# Reading an antibody interface on a BrnT family toxin

This antibody Fv covers a stretch of strand, its neighboring loops and a helix near the C-terminus of a BrnT family toxin from Microcoleaceae. The surface mixes hydrophobic and acidic side chains.

Target: MQFEWDENKNAQNLKKHGISFEEAQEIFDGIVFNAIDERFDYGEIREISIGAIQGVVIVTVAHTEKNGVIRIIWCKKSHSSRKKYLL

Starting design: VH: QVQLVQSGAEVKKPGSSVKVSCKASGYTSSYLNINWVRQAPGQGLEYLGIINLGSGATNYNEKFKGRVTITADKSTSTAYMELSSLRSEDTAVYYCARINRIFGPRGDGGAVWGQGTMVTVSS VL: DVVMTQSPLSLPVTLGQPASISCRSSQSVLEILGDTLLYWFQQRPGQSPRRLIYQVSNRDSGVPDRFSGSGSGTDFTLKISRVEAEDVGVYYCMQLGLNSLTFGQGTKLEIK

Co-folded model of the target and the binder:
Amino acid sequence: MQFEWDENKNAQNLKKHGISFEEAQEIFDGIVFNAIDERFDYGEIREISIGAIQGVVIVTVAHTEKNGVIRIIWCKKSHSSRKKYLL
Amino acid sequence: QVQLVQSGAEVKKPGSSVKVSCKASGYTSSYLNINWVRQAPGQGLEYLGIINLGSGATNYNEKFKGRVTITADKSTSTAYMELSSLRSEDTAVYYCARINRIFGPRGDGGAVWGQGTMVTVSS
Amino acid sequence: DVVMTQSPLSLPVTLGQPASISCRSSQSVLEILGDTLLYWFQQRPGQSPRRLIYQVSNRDSGVPDRFSGSGSGTDFTLKISRVEAEDVGVYYCMQLGLNSLTFGQGTKLEIK
């Protein structure tokens, strides 16, 4: 699985949300919940994927995919209790 | 336009194993998840486990832990479910399904089920 | 594990009359981005299940508006405002967790 992103956005995401795109891409190695992001018309298909990193930390990833390459747009950690998401 | 096509019906003896296949096609995501669900005659749906076709990552219903093994072949987009130490109460239709869509039906309709595979366990 | 409990398990209904199916979870159903991951499926005789309702109250494409879902927390309801002959089948609620997926026992809807 191949990933790409804007390095300036990656740096901003790390500063703002405490997680890098490098860390967030790990969710795609596990079980993910996925949906098309219908909140706006972005001019492209955007998806929201939700999974875990290090088996326990819930991460939400906004992304697109073109030609088998996943482009990460932003990511953030859940503010919810670990107990709730370990189910 | 995701499609899930399962292997054919099987008749098995108690104590043996069964391996059911589920071939996926028409998906646009690099990370398709396949769930396995069974239904004994006249009974409800029972979740067995899940696999990510891309990574091979799995999670199992604890009730079946130790008897169920879910695997994938990336090159053929095929998931497999193997149930060992079969008993008569394992007689059921076994389904594969993609049911991990958390939002609306946009795109390929949200949830997709295979046609089911009847597994009969009898002496 | 989250246990999903449906009532009634058998529901005979006269054509054209309303039907109501209850689903209760043993703990709060997972919420992602403000949406509760509670789903309703219909299984007609001899068919694979199909999704009717996603995230408590949203109808899937092609589902008649006589079907509605509601609820919050641990208590959820599927209603059919006017039962039609094609509605015969078994109805399941389902919760979707990150590492778990649990169906209710099913409610068999029959025409009297």

All structures and effects on binding are computed estimates, untested by experiment. H: and L: mark the antibody's heavy and light chains, target residues have no prefix, and numbering is sequential along each chain. Each step alters the working design, the best variant so far, and only predicted improvements carry forward.

## H:S55D + H:F103H

Up, down or flat: where does this pair send binding? Far down, by prediction.

H:Ser55 hydrogen-bonds to the Asp29 backbone, and H:Phe103 rests on Ala35. The variant cannot be placed reliably, so repulsion between the new aspartate and Asp29 is only a guess.

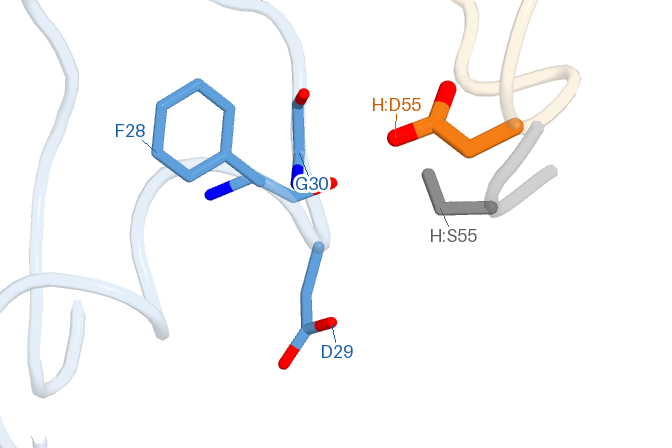
H:S55D near Phe28, Asp29 and Gly30, with the old side chain gray, the new orange and target residues blue. Each close-up shows one of several predicted models, with close polar atoms joined by dashes; a bond that most other predictions lack is treated as absent in the text.

## L:I32R + L:L37N

Is this pair an upgrade or a downgrade? A predicted downgrade.

L:Ile32 lies against Ile50, and L:Leu37 grazes Phe33. Polar replacements may suit these greasy partners poorly, though no dependable structure confirms it.

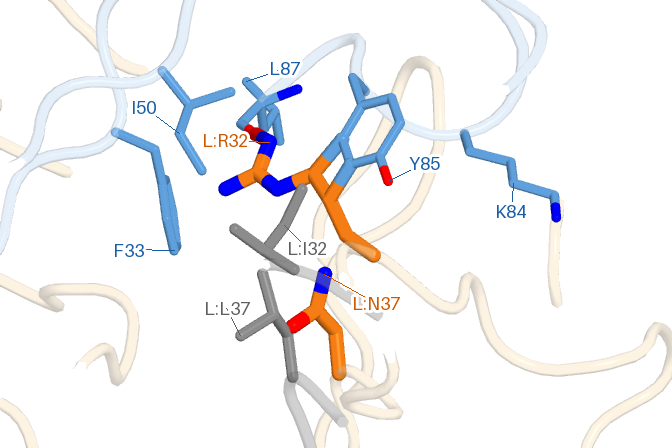
L:I32R + L:L37N near Phe33, Ile50 and Tyr85.

## L:L30I + L:I32V + L:L98V

Do these changes bring improvement or regression? Neither; modeled binding is on par.

L:Val32 still reaches Ile50, but L:Ile30 trades Tyr85 for a brush with Ser80, and L:Val98 loses leucine's hold on Phe33 and Ile58. That packing seems dispensable here.

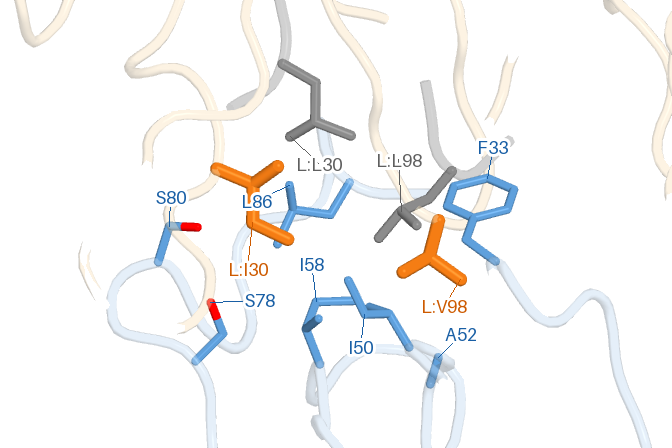
L:L98V + L:L30I near Phe33, Ile58 and Ser80.

## L:Q27F + L:L30V

Should we worry that these will wreck binding? No, they are predicted to leave it alone.

L:Phe27 meets Lys84, whereas glutamine skimmed Leu87, and L:Val30 retains Tyr85. Elsewhere, H:Tyr31 loses its hydrogen bonds to Asn34 and Glu47 without evident net cost.

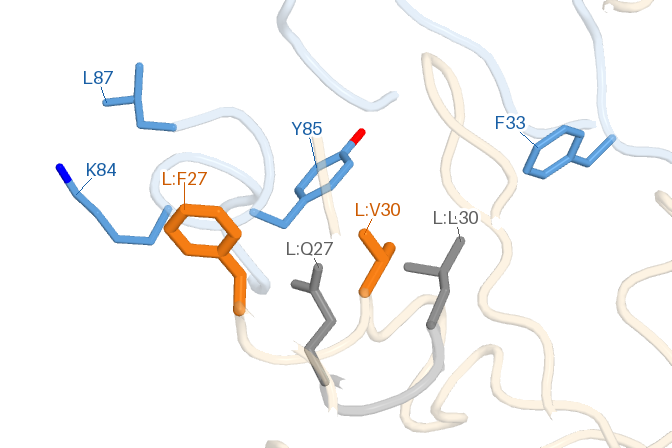
L:L30V + L:Q27F near Lys84, Tyr85 and Leu87.

## H:T28K + H:I51L + H:R106L

What would you expect these to do to binding strength? Probably nothing, the model says.

H:Lys28 drops threonine's faint contact with Glu65, and H:Leu51 grazes Ile31 as isoleucine did. H:Leu106 keeps Glu38 but loses Ile36, and the antibody shifts on the target.

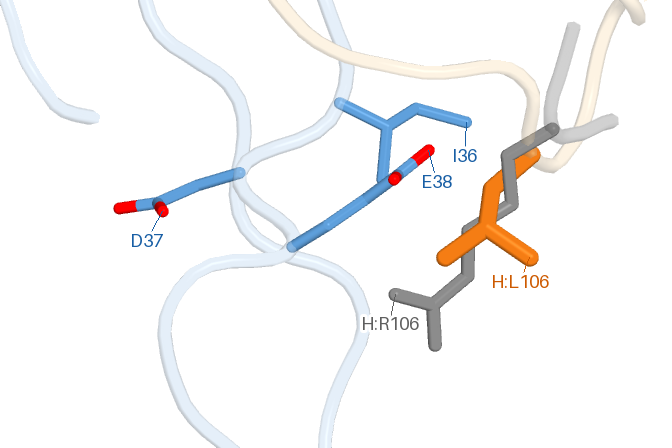
H:R106L beside Ile36, Asp37 and Glu38.

## H:R106F

Does phenylalanine here move binding up, down or neither? The prediction is flat.

Arginine lies against Ile36 and Glu38, while the ring only brushes Glu38. As in the previous step, positive charge here appears optional.

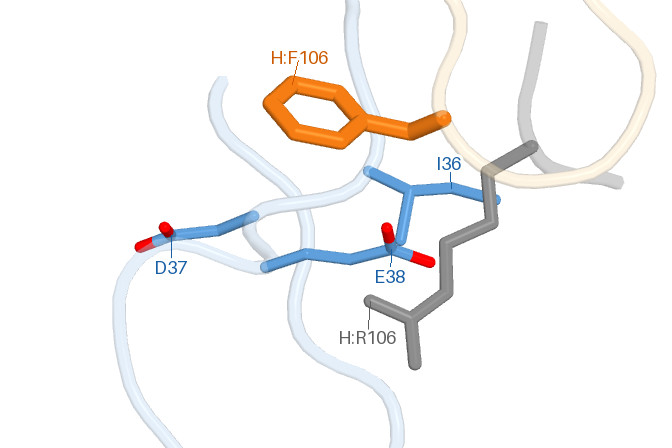
H:R106F beside Ile36, Asp37 and Glu38.

## L:S100Y

Does this larger side chain upgrade or downgrade binding? Neither; a predicted sideways move.

Tyrosine reaches Leu87, where serine had no lasting partner. H:Ile102 loses its backbone hydrogen bond with Asn34, perhaps offsetting the gain.

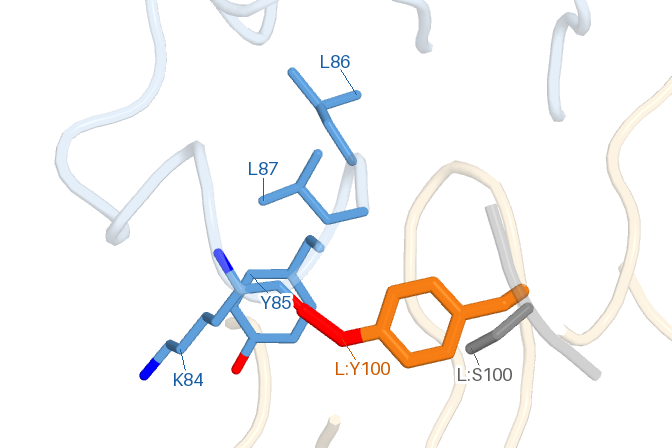
L:S100Y near Tyr85, Leu86 and Leu87.

## H:Y31F + L:G97L

Is this pair an improvement or a regression? A predicted improvement, and it becomes the working design.

Without the hydroxyl, H:Phe31 gives up hydrogen bonds to Asn34 and Glu47, yet stays among Phe28, Val32, Asn34, His63 and Ile70 and adds Met1. This largely hydrophobic pocket may prefer a plain ring. L:Leu97 keeps glycine's light contact with Phe33 and also brushes Tyr85. This step alone cannot divide the credit.

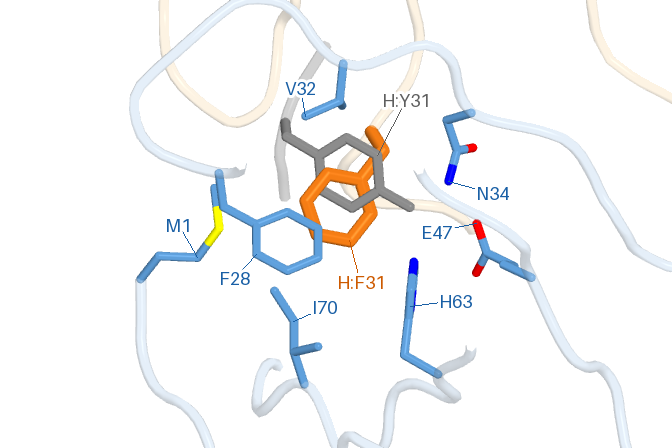
H:Y31F among Met1, Phe28, Val32, Asn34, Glu47, His63 and Ile70.

## H:R106K + L:L97G

Is there reason to fear for binding here? Yes, it is predicted to worsen.

H:Lys106 sits more firmly on Glu38 than arginine did. L:Gly97 loses Tyr85, while L:Leu37 leaves Phe33 and L:Asn99 leaves Ile31. Since H:Arg106 tolerates the earlier replacements, losing leucine's support is the likelier cause.

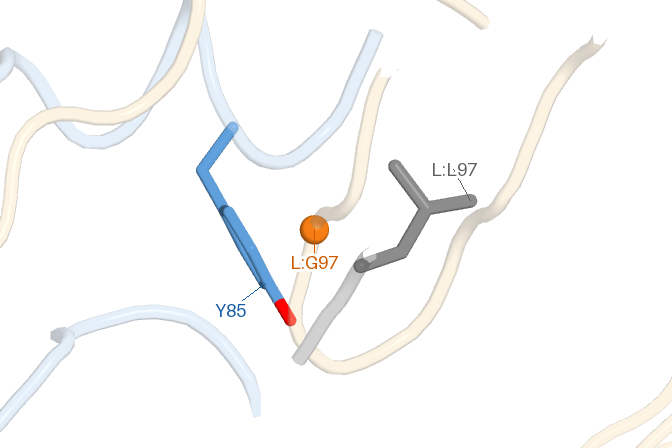
L:L97G beside Tyr85.

## H:F103I + L:I32L

What, if anything, should these do to binding? Probably nothing, by prediction.

H:Ile103 loses Phe33 but keeps Ala35, Arg39 and Ile48. Its backbone still pairs with Ile36 and Glu38 and adds Arg39, bonds that need no ring. L:Leu32 retains Ile50 and picks up Phe33.

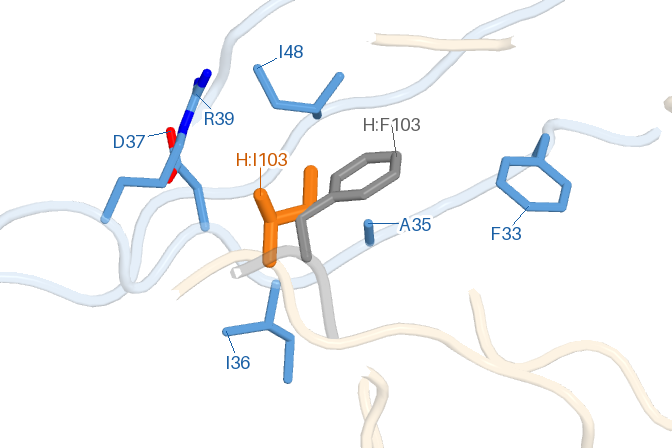
H:F103I near Phe33, Ala35, Arg39 and Ile48.

## H:A57L + H:P105K

Up, down or flat for this pair? Modeled binding stays flat.

H:Leu57 adds Asp29 to alanine's contacts with Gly30 and Ile31. H:Lys105, like proline, only skims Glu38, so nearby opposite charges do not guarantee a salt bridge.

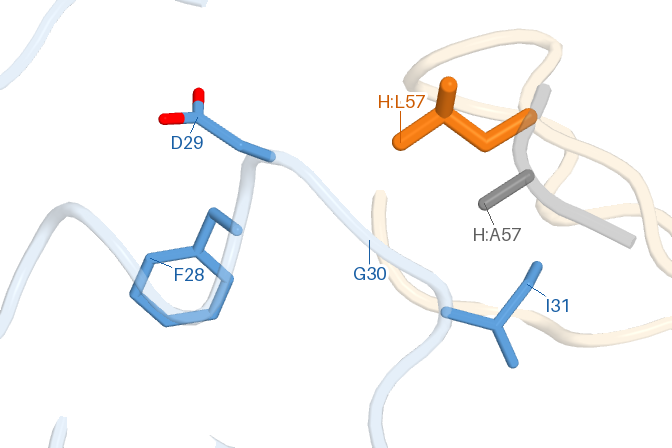
H:A57L beside Asp29, Gly30 and Ile31.

## H:S55R + H:N100M + L:N99F

Are these bulkier residues an upgrade or a downgrade? Neither; the prediction moves sideways.

H:Arg55 bonds to the backbone of Phe28 as well as Gly30, and H:Met100 firms up contact with Phe33. L:Phe99 keeps Ile31, leaves Leu86 and spreads over Phe33, Ile50, Gly51, Ala52 and Ile58. However, the antibody shifts and L:Leu37 and L:Leu98 lose Phe33, possibly canceling the gains.

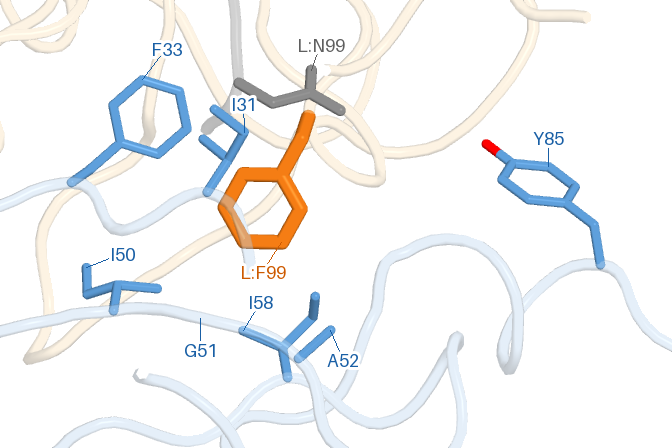
L:N99F among Ile31, Phe33, Ile50 and Ile58.

## H:S30T + L:L30V

Improvement or regression over the working design? A large predicted regression.

H:Thr30 keeps serine's hydrogen bond to Glu65 and presses against that residue. L:Val30 grazes Lys84, where leucine had no stable contact, and neighboring packing rearranges. The contacts do not explain so large a drop.

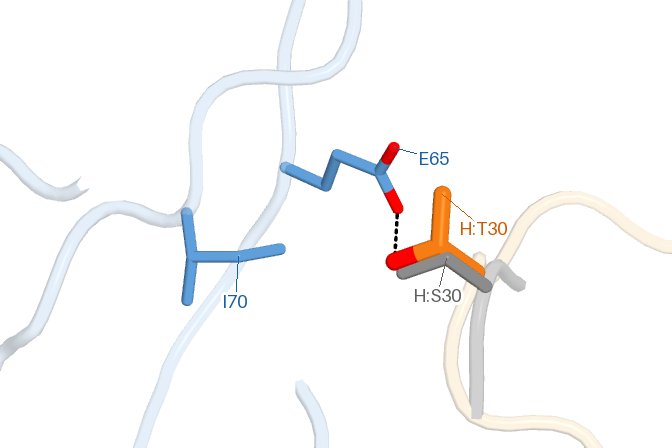
H:S30T beside Glu65 and Ile70.

## H:S29K

Should we worry about lysine spoiling binding? No, it is predicted to enhance it, and the working design takes it on.

Serine only brushes Glu47 and Glu65, whereas the longer, positive lysine forms a salt bridge with Glu47. That pairing plausibly outweighs H:Phe31 losing His63 and Ile70. H:Asn52 also regains a hydrogen bond to the Gly30 backbone.

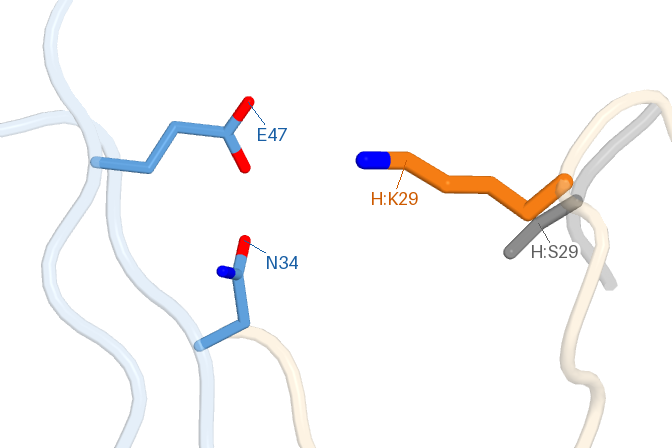
H:S29K near Asn34 and Glu47, with the old binder laid onto the new pose.

## L:L30V + L:I32L + L:D60A

What effect would you expect from these? Probably stronger binding, the model says, and all three carry forward.

L:Val30 leaves Phe33 and loosens on Lys84 and Tyr85. L:Leu32 keeps Tyr85 but drops Phe33 and Ile50, and neither L:Asp60 nor L:Ala60 holds the target. The benefit may be indirect: H:Ser30 gains Ile70 and a hydrogen bond to the Gly68 backbone, and H:Phe31 recovers His63. No single change can claim it.

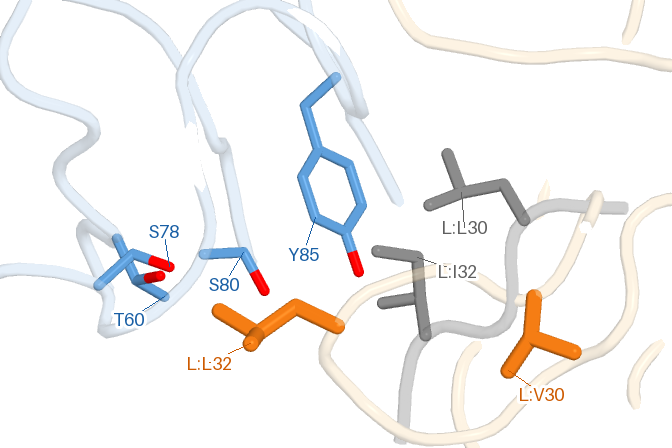
L:I32L + L:L30V near Ser78, Ser80 and Tyr85, with the old binder laid onto the new pose.

## H:F31Y + L:L101S

Does binding go up, go down or stay flat? Sharply down, by prediction.

H:Tyr31 hydrogen-bonds to Glu47 but loses Met1, Phe28 and Val32, while H:Lys29 and H:Ser30 shed hydrogen bonds. The hydroxyl may pull the loop out of place. Neither L:Leu101 nor L:Ser101 has a steady target partner, but that change could disturb the antibody internally.

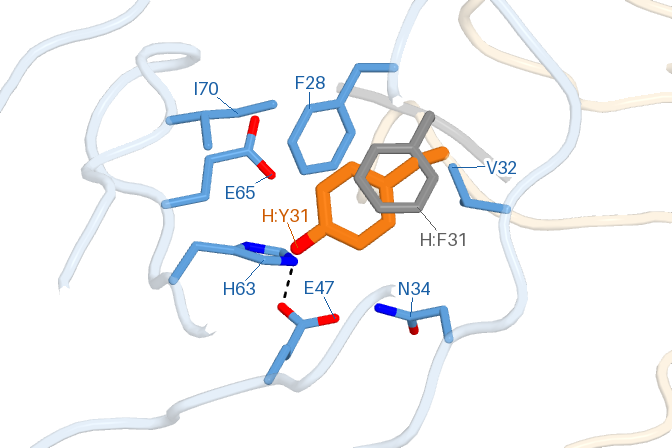
H:F31Y among Phe28, Val32, Asn34 and Glu47.

## H:K29S + H:S30T + H:F103L

An upgrade or a downgrade this time? A large predicted downgrade.

H:Ser29 forfeits the Glu47 salt bridge and Asn34 hydrogen bond. H:Thr30 loses Met1, Gly68 and Ile70, keeping only its backbone bond to Glu65. H:Leu103 preserves the backbone pairing and adds Ala35 and Ile48, so suspicion falls on the first two changes.

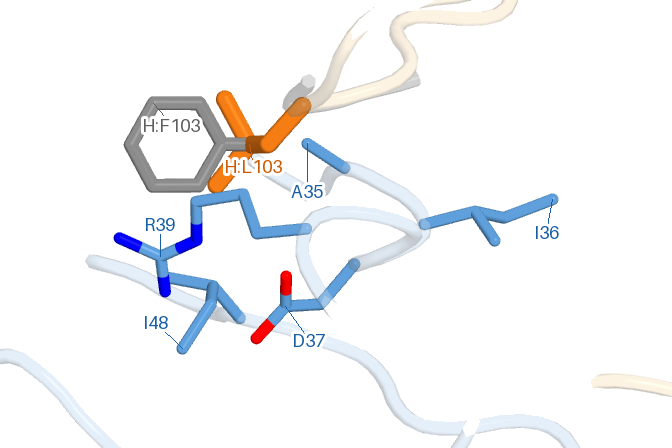
H:F103L near Ala35, Ile36, Arg39 and Ile48.

## H:F31E + H:S55G

Does this pair improve on the working design or regress? It regresses badly in the prediction.

H:Phe31 fills the pocket around Phe28 and Val32, and H:Ser55 rests on Asp29. Burying glutamate near Glu47 would likely be costly, and glycine may loosen its loop, but no trustworthy pose emerges to check either idea.

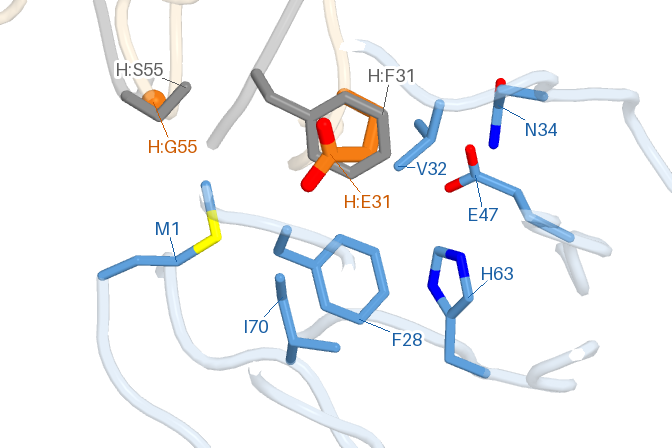
H:F31E + H:S55G with Phe28, Val32, Glu47 and Ile70.

## What this target wants from a binder

The best design overall carries H:S29K + H:Y31F + L:L30V + L:I32L + L:D60A + L:G97L. It is predicted to bind far better than the start, with a confidently modeled interface.

Final design: VH: QVQLVQSGAEVKKPGSSVKVSCKASGYTKSFLNINWVRQAPGQGLEYLGIINLGSGATNYNEKFKGRVTITADKSTSTAYMELSSLRSEDTAVYYCARINRIFGPRGDGGAVWGQGTMVTVSS VL: DVVMTQSPLSLPVTLGQPASISCRSSQSVVELLGDTLLYWFQQRPGQSPRRLIYQVSNRASGVPDRFSGSGSGTDFTLKISRVEAEDVGVYYCMQLLLNSLTFGQGTKLEIK

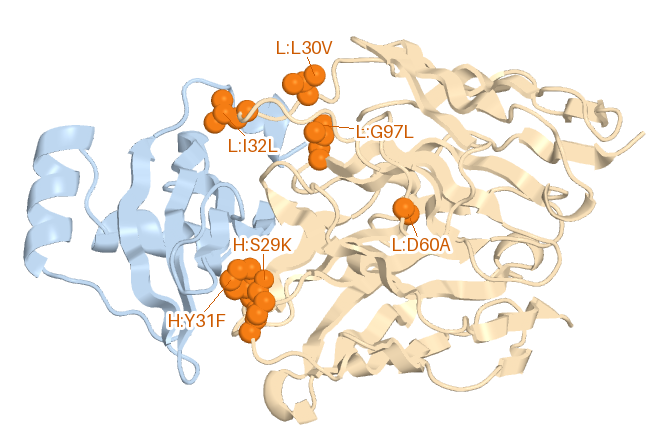
The final complex, with the target pale blue, the binder pale orange and side chains that differ from the start as orange spheres.

The predictions favor a closely fitted first heavy-chain loop: positive H:Lys29 against Glu47, small, polar H:Ser30 bonding to Glu65 and Gly68, and nonpolar, aromatic H:Phe31 in the pocket. H:Arg101 and H:Phe103 pair through their backbones with the stretch from Ile36 to Arg39, and the latter position also accepts isoleucine. Around Phe33 and Tyr85, they favor aliphatic side chains such as L:Leu32, L:Leu37, L:Leu97 and L:Leu98.

They disfavor threonine for H:Ser30, a hydroxyl or charge in place of H:Phe31, glycine for L:Leu97, polar replacements for L:Leu32 and L:Leu37, and H:S55D + H:F103H, although each warning comes from combined changes. Extra bulk elsewhere often adds contacts without improving predicted binding.